Reading an antibody interface on a BrnT family toxin

The target is a BrnT family toxin: MKSFKIQYDKSKNAANKLKHKGISLAEAEPVFHDECALTLEDNDHDEQRWITLGLDAKGRVLAVAYSYREANVVRIISARLATPSERRAYFQEA

The starting binder is an antibody Fv, with heavy and light chains numbered sequentially rather than by an antibody scheme: VH: QVQLVQSGAEVKKPGASVKVSCKASGYTFTDYTMNWVRQAPGQGLEWMGEIRADDGKTYYDEKFQGRVTMTRDTSISTAYMELSRLRSDDTAVYYCARSTSWSTNGFEYWGQGTTVTVSS VL: DIQMTQSPSFLSASVGDRVTITCRASQSLFAFLAWYQQKPEKAPKRLIYKAHSLQSGVPSRFSGSGSGTEFTLTISSLQPEDFATYYCQQGLSRPYTFGQGTKLEIK

Predicted starting complex, target first:
Amino acid sequence: MKSFKIQYDKSKNAANKLKHKGISLAEAEPVFHDECALTLEDNDHDEQRWITLGLDAKGRVLAVAYSYREANVVRIISARLATPSERRAYFQEA
Amino acid sequence: QVQLVQSGAEVKKPGASVKVSCKASGYTFTDYTMNWVRQAPGQGLEWMGEIRADDGKTYYDEKFQGRVTMTRDTSISTAYMELSRLRSDDTAVYYCARSTSWSTNGFEYWGQGTTVTVSS
Amino acid sequence: DIQMTQSPSFLSASVGDRVTITCRASQSLFAFLAWYQQKPEKAPKRLIYKAHSLQSGVPSRFSGSGSGTEFTLTISSLQPEDFATYYCQQGLSRPYTFGQGTKLEIK
């Protein structure tokens, strides 16, 4: 951990596994070190959130929702497999 | 191959409106987002907002909210930016710039710029 | 809004010099930062995206480094055509703000 810290709620980690085919929030952490990651601010929520596409340790492309708690601290909210459209975007870097 | 060609220079009086066009070619227009960036004389770059070409959804910088309208016509692959109630400090070069729907990479392709001069 | 601060604002250098331009962000960008070169009366040209990926057609003397809140653009051996204004831009949060620019002048 060099430039930021990653946090997640233990209860949300369990909920994410149930909701998203067994994917834990802990498995999402490598996405934040993927140099090929894509991001987009998600303006559809009361709080400011982002979705980042990136590879996990198993080579899956995940879509990871997160927010900032502090300038260098992010909290993971959810993690899921990327959709086919998101996978295409991830591999078609401009 | 990818080209963004903007409409010509405009001279306007305070209180008027200006509408700048940006015609795209060399790619599938509806797969991308068009951004608008302006630059006052001797000043830096200022992002104004964006429009998604597929559904027309827009996001504007707060400082232009209420004065800017961004639109597009997919049948002619053209994006538009209209700025109303012009002031002398709106004098700038206005650029269109293409991005994907993901903001990560910044803007590879830019229009040539459109000079808008607002003076009495 | 994410504040982007470049340093220096002005830089005077000679052909052959190594130059470094710094960009600081008010929050972690991870690697979501681009660098642009702009010559007078021209549109900006993207040099670097994702902090360190070199745009196709950009000379290898240009390089980008950094992550999080501090980023650098380096020109390893300055050429006459490199005298321009340089901007960083964050790609994390709307509005997608630019740094104030660094004007690189010939000495």

The site centers on the target strand from Leu38 to Glu41, which is engaged by heavy CDR-H3 and light CDR-L3. Nearby, light CDR-L1 meets a largely aromatic patch formed by target Phe4, Phe32, Tyr66, Tyr68 and Val74. Nothing here is measured; structures and binding effects alike are computational predictions. Each mutant is compared with its parent, the best design so far.

For the light Y49F mutant, binding is predicted to stay about the same. This framework position makes no steady target contact with either ring, so the hydroxyl appears dispensable.

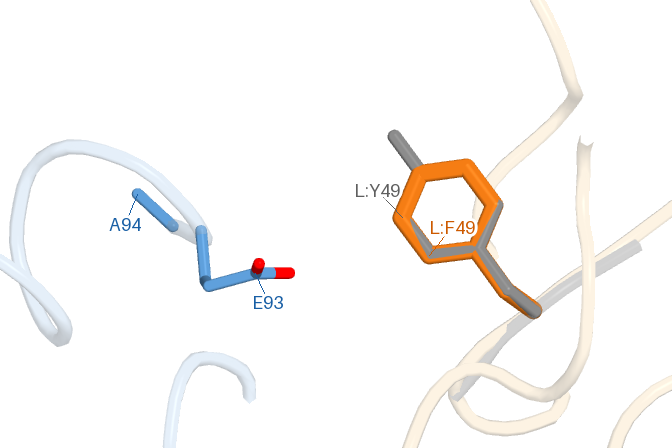
Light Y49F, with the old side chain in gray, the new one in orange, and target Glu93 and Ala94 in blue. Each close-up shows one of several predicted models, with close polar atoms joined by dashes; the description keeps to bonds found in a majority of the models.

The heavy S101G mutant's affinity is estimated to be close to the parent's. Serine and glycine both just graze target Leu40 from CDR-H3. Light Lys50 gains a hydrogen bond to the backbone of target Glu93, without evident benefit.

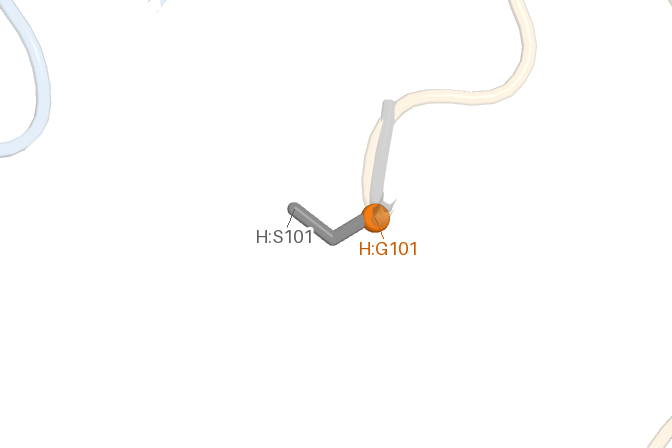
Heavy S101G, with no target residue near enough to draw.

Light F32H is predicted to leave the binder about as potent as before. In CDR-L1, histidine keeps phenylalanine's packing against target Ala37 and Thr39 and adds a hydrogen bond to Thr39. Light Lys50 loses its bond to the backbone of target Cys36, perhaps offsetting that gain.

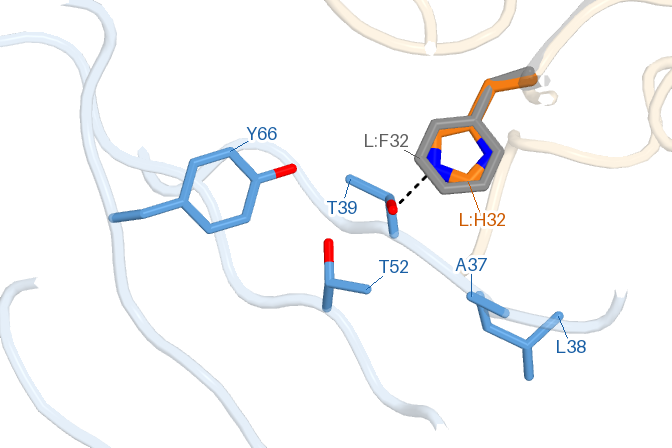
Light F32H beside target Ala37, Leu38 and Thr39.

With light Y96W, the complex is expected to form less readily. The CDR-L3 tyrosine only brushes target Leu40, and tryptophan makes no lasting contact. So small a difference in contacts does not explain the decline.

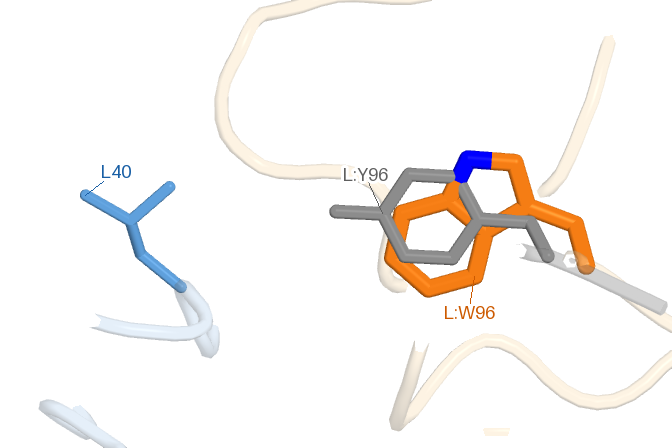
Light Y96W beside target Leu40.

Against the parent, heavy Y59S likely ties on predicted binding. The CDR-H2 tyrosine rests against target Asn43, which serine scarcely reaches, suggesting that this packing contributes little.

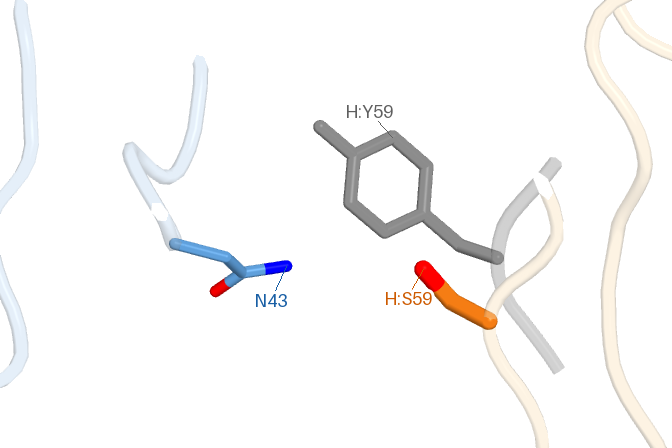
Heavy Y59S beside target Asn43.

For the heavy W102L mutant, predicted binding deteriorates sharply. The CDR-H3 tryptophan covers target Leu38, Thr39, Leu40, Ile51 and Leu53, a mostly hydrophobic strand surface. With leucine, the binder cannot be placed reliably. Hydrophobicity alone seems insufficient without the broad ring.

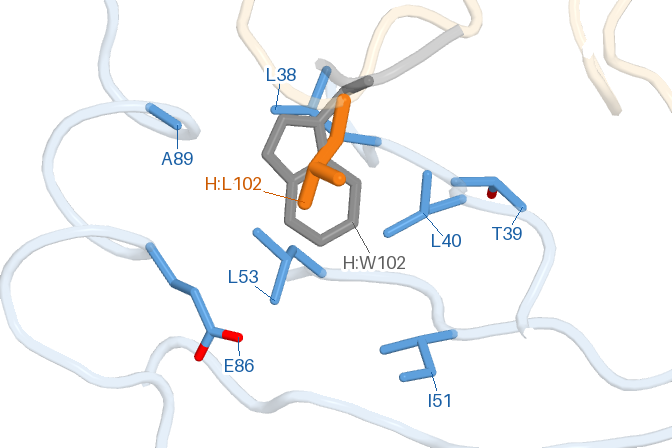
Heavy W102L among target Leu38, Thr39, Leu40, Ile51 and Leu53.

The light S28G mutant's estimated affinity is similar to the parent's. This CDR-L1 residue uses its backbone to hydrogen-bond to target Tyr68 and the backbone of Ala71, and glycine preserves those bonds. Light Gln27 also settles against target Tyr68.

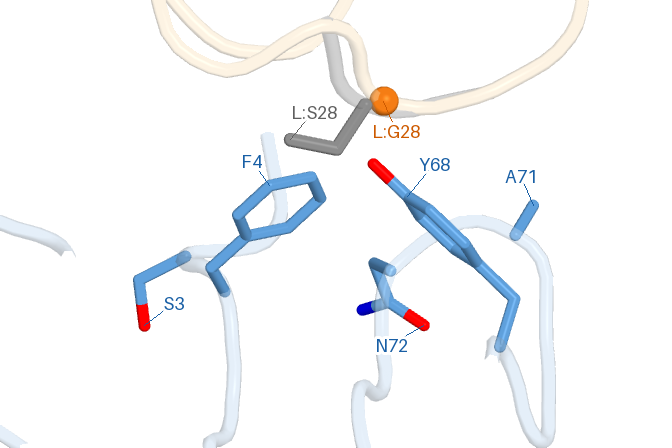
Light S28G near target Tyr68, Ala71 and Asn72.

Light S28P, at the same position, is predicted to render the binder less potent. Its bound arrangement is uncertain. Proline lacks an amide hydrogen and restricts the backbone, so it plausibly disrupts the bonds to target Tyr68 and Ala71 that serine and glycine support.

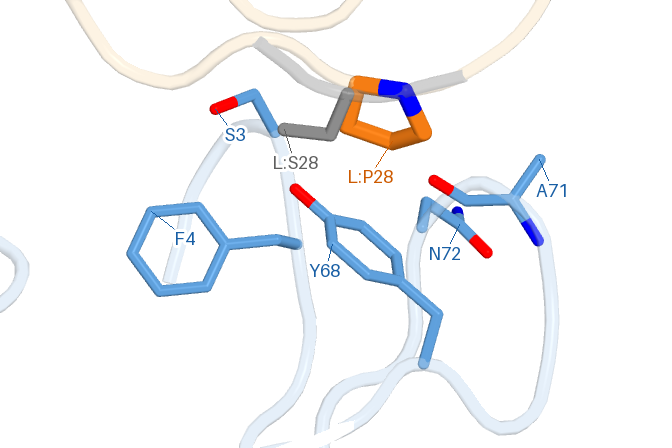
Light S28P laid onto the parent's pose, near target Tyr68, Ala71 and Asn72.

With heavy T104W, the complex is expected to form far less readily. The CDR-H3 threonine sits against target Leu38, while the mutant yields no trustworthy structure of the complex. There may be no room for tryptophan so close to the strand.

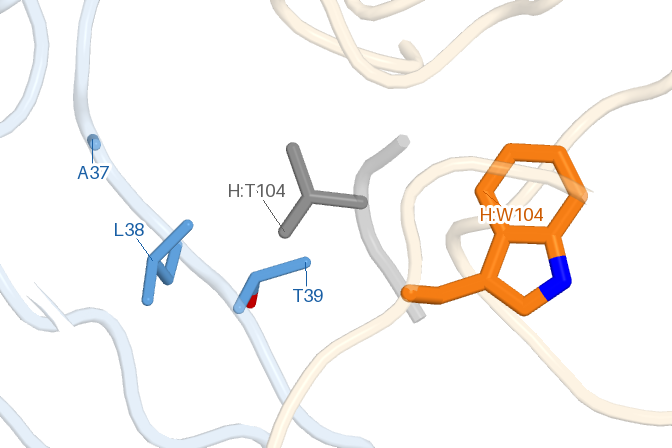
Heavy T104W beside target Ala37, Leu38 and Thr39.

Against the parent, light F30Y loses heavily on predicted binding. The CDR-L1 phenylalanine nestles among target Phe4, Phe32, Tyr66, Tyr68 and Val74. The mutant cannot be positioned with confidence, but a snug, greasy pocket would plausibly penalize both the bulk and the polarity of an added hydroxyl.

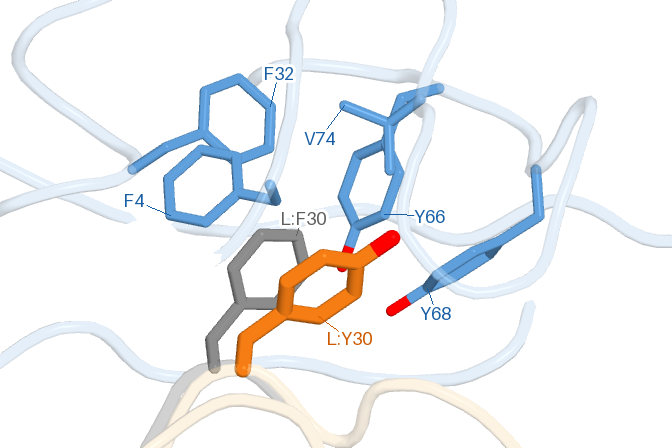
Light F30Y laid onto the parent's pose, among target Phe4, Phe32, Tyr66, Tyr68 and Val74.

For the light Y49R mutant, modelled binding is essentially unchanged. Unlike the framework tyrosine, arginine hydrogen-bonds to the backbone of target Glu93 and Ala94. Light Lys50 also bonds to that Glu93 backbone, and light Arg94 gains a salt bridge with target Glu41. These polar contacts may only repay the cost of displacing water.

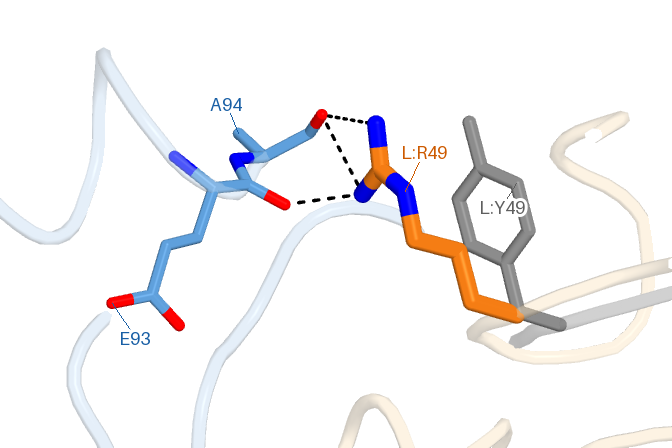
Light Y49R beside target Glu93 and Ala94.

The heavy W102Q mutant's affinity is estimated to be far below the parent's. As with leucine, no dependable binding geometry emerges. Losing either way, to a polar or a nonpolar replacement, suggests that the surface around target Leu38, Leu40 and Leu53 needs tryptophan's large, flat face.

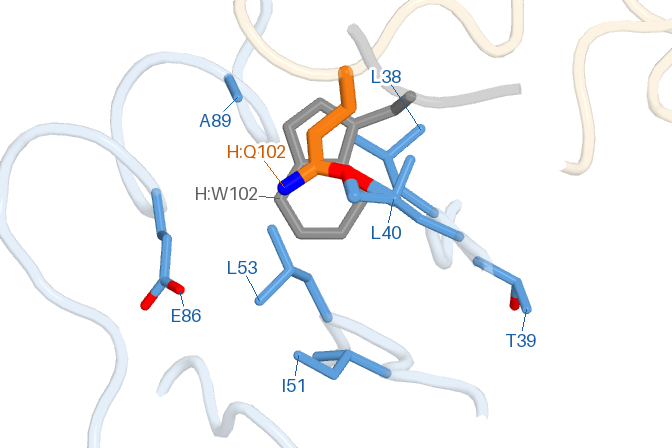
Heavy W102Q among target Leu38, Thr39, Leu40, Ile51 and Leu53.

Light R94T is predicted to make the binder less potent. The CDR-L3 arginine hydrogen-bonds to target Glu41 through its backbone, while its side chain bonds to target Asn43 and the Glu41 backbone. The mutant's placement is unresolved, but threonine is probably too short to maintain this network.

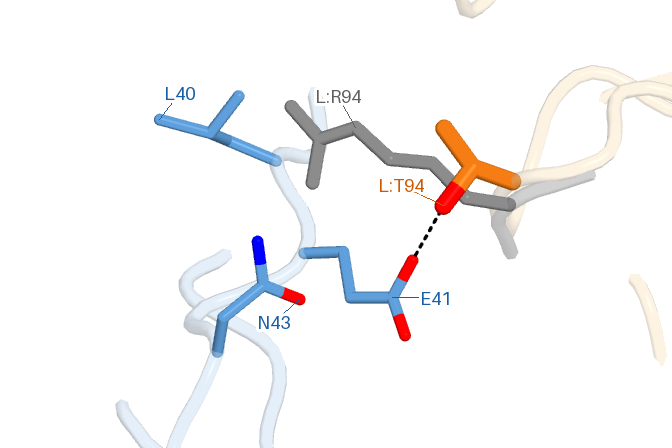
Light R94T beside target Leu40, Glu41 and Asn43.

With light F32N, the complex is expected to form more readily, and this mutant replaces the starting design as parent. Asparagine stays against target Thr39 but gives up Ala37. Light Arg94 gains the salt bridge with target Glu41, and light Lys50 loses its bond to the target Cys36 backbone. Each of those shifts also appears in a mutant that ties, so the contacts offer no clear explanation. Given the tie with histidine, this spot may prefer something smaller than a ring.

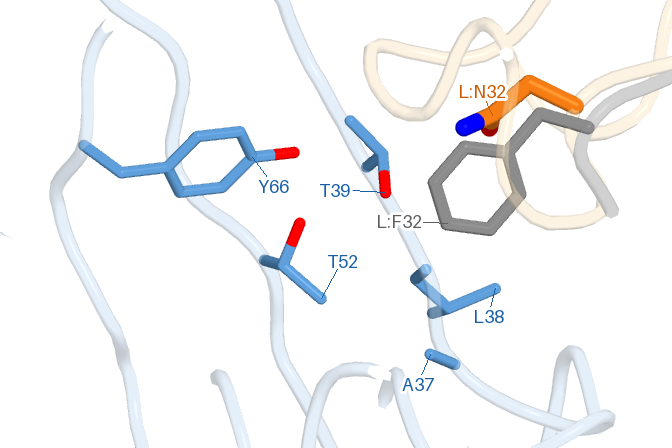
Light F32N beside target Ala37, Leu38 and Thr39.

Against this new parent, light L29I likely loses on predicted binding. The CDR-L1 leucine has no stable target contact, whereas isoleucine skims target Tyr68 and the backbone of light Ser28 gains a hydrogen bond to target Asn72. Those gains do not explain a loss; branching nearer the backbone might strain the loop.

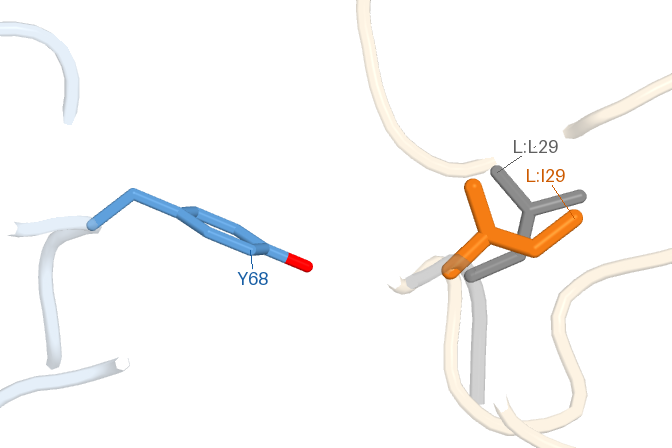
Light L29I beside target Tyr68.

For the light A31N mutant, predicted binding improves greatly, and the mutation joins F32N in the parent. Alanine hardly reaches target Glu35, but asparagine extends from CDR-L1 to hydrogen-bond with the backbone of target Glu35 and Ala37. Its amide seems well matched to this loop's available peptide groups. Light Gln27 also gains packing against target Tyr68, though it does so in the neutral S28G mutant too.

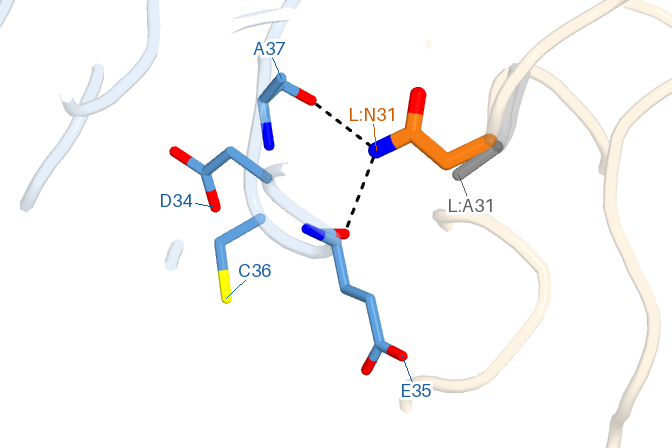
Light A31N beside target Asp34, Glu35, Cys36 and Ala37.

The heavy K57R mutant's affinity is estimated to be near the parent's, so lysine stays. Either residue forms a salt bridge from CDR-H2 to target Asp44, as suits a swap that conserves positive charge.

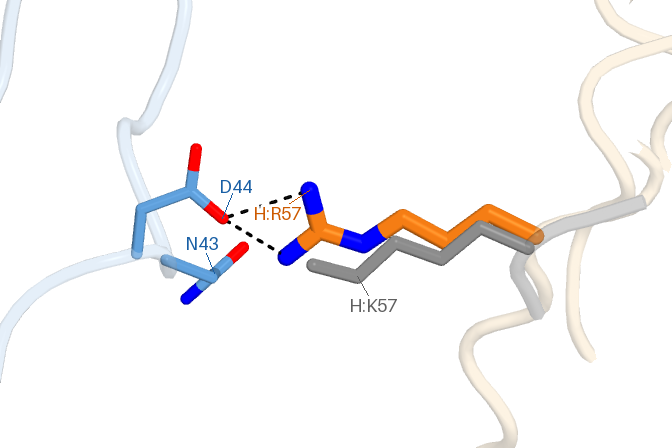
Heavy K57R beside target Asn43 and Asp44.

Light S28W is predicted to render the binder more potent, and it is kept. The backbone bonds to target Tyr68 and Ala71 survive, while the ring spreads over target Met1, Lys2, Ser3, Phe4 and Asn72. This added surface apparently outweighs the losses elsewhere: heavy Lys57's salt bridge with target Asp44, light Phe30's packing against target Tyr66, and a hydrogen bond that light Asn32 makes to target Thr39 in the parent.

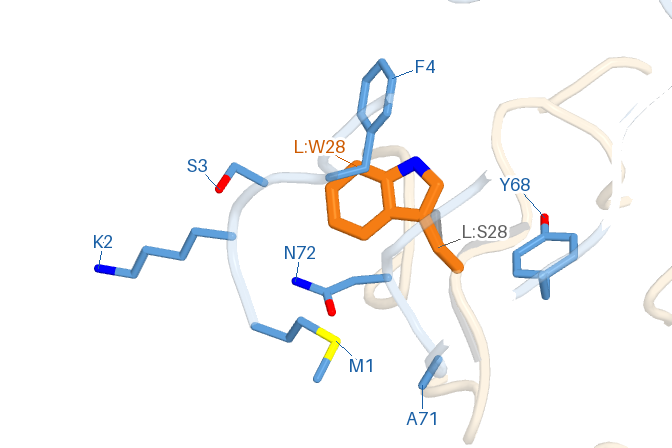
Light S28W among target Met1, Lys2, Ser3, Phe4, Tyr68, Ala71 and Asn72.

The best design overall carries light S28W, A31N and F32N, has a confidently modelled interface, and is predicted to bind far better than the start: VH: QVQLVQSGAEVKKPGASVKVSCKASGYTFTDYTMNWVRQAPGQGLEWMGEIRADDGKTYYDEKFQGRVTMTRDTSISTAYMELSRLRSDDTAVYYCARSTSWSTNGFEYWGQGTTVTVSS VL: DIQMTQSPSFLSASVGDRVTITCRASQWLFNNLAWYQQKPEKAPKRLIYKAHSLQSGVPSRFSGSGSGTEFTLTISSLQPEDFATYYCQQGLSRPYTFGQGTKLEIK

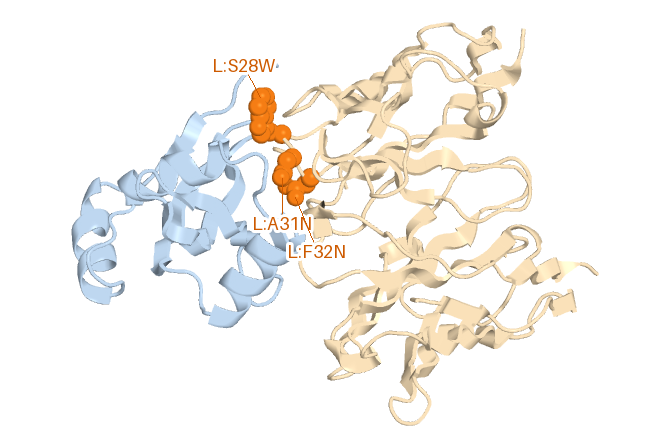
The whole final complex, with the target in pale blue, the binder in pale orange, and side chains that differ from the start as orange spheres.

The predictions favor a binder anchored by aromatic side chains: tryptophan at heavy 102 across the target's leucine-rich strands, and phenylalanine at light 30 against target Phe4, Phe32 and Val74. Along the central strand, they favor a compact residue such as threonine at heavy 104 and arginine's long reach at light 94. Heavy Ser103 and Asn105 and light Leu92 and Ser93 also supply hydrogen bonds, though no mutant tests them.

The predicted gains lie in CDR-L1: a large ring at light 28 to cover the target's N-terminus while preserving the backbone bonds, asparagine at light 31 to engage the backbone of target Glu35 and Ala37, and asparagine rather than a ring at light 32. Light 49 and heavy 57, 59 and 101 appear indifferent to the substitutions tried. The predictions disfavor shrinking heavy 102, adding bulk at heavy 104 or light 96, shortening light 94, and placing proline at light 28, isoleucine at light 29 or a hydroxyl on the ring at light 30.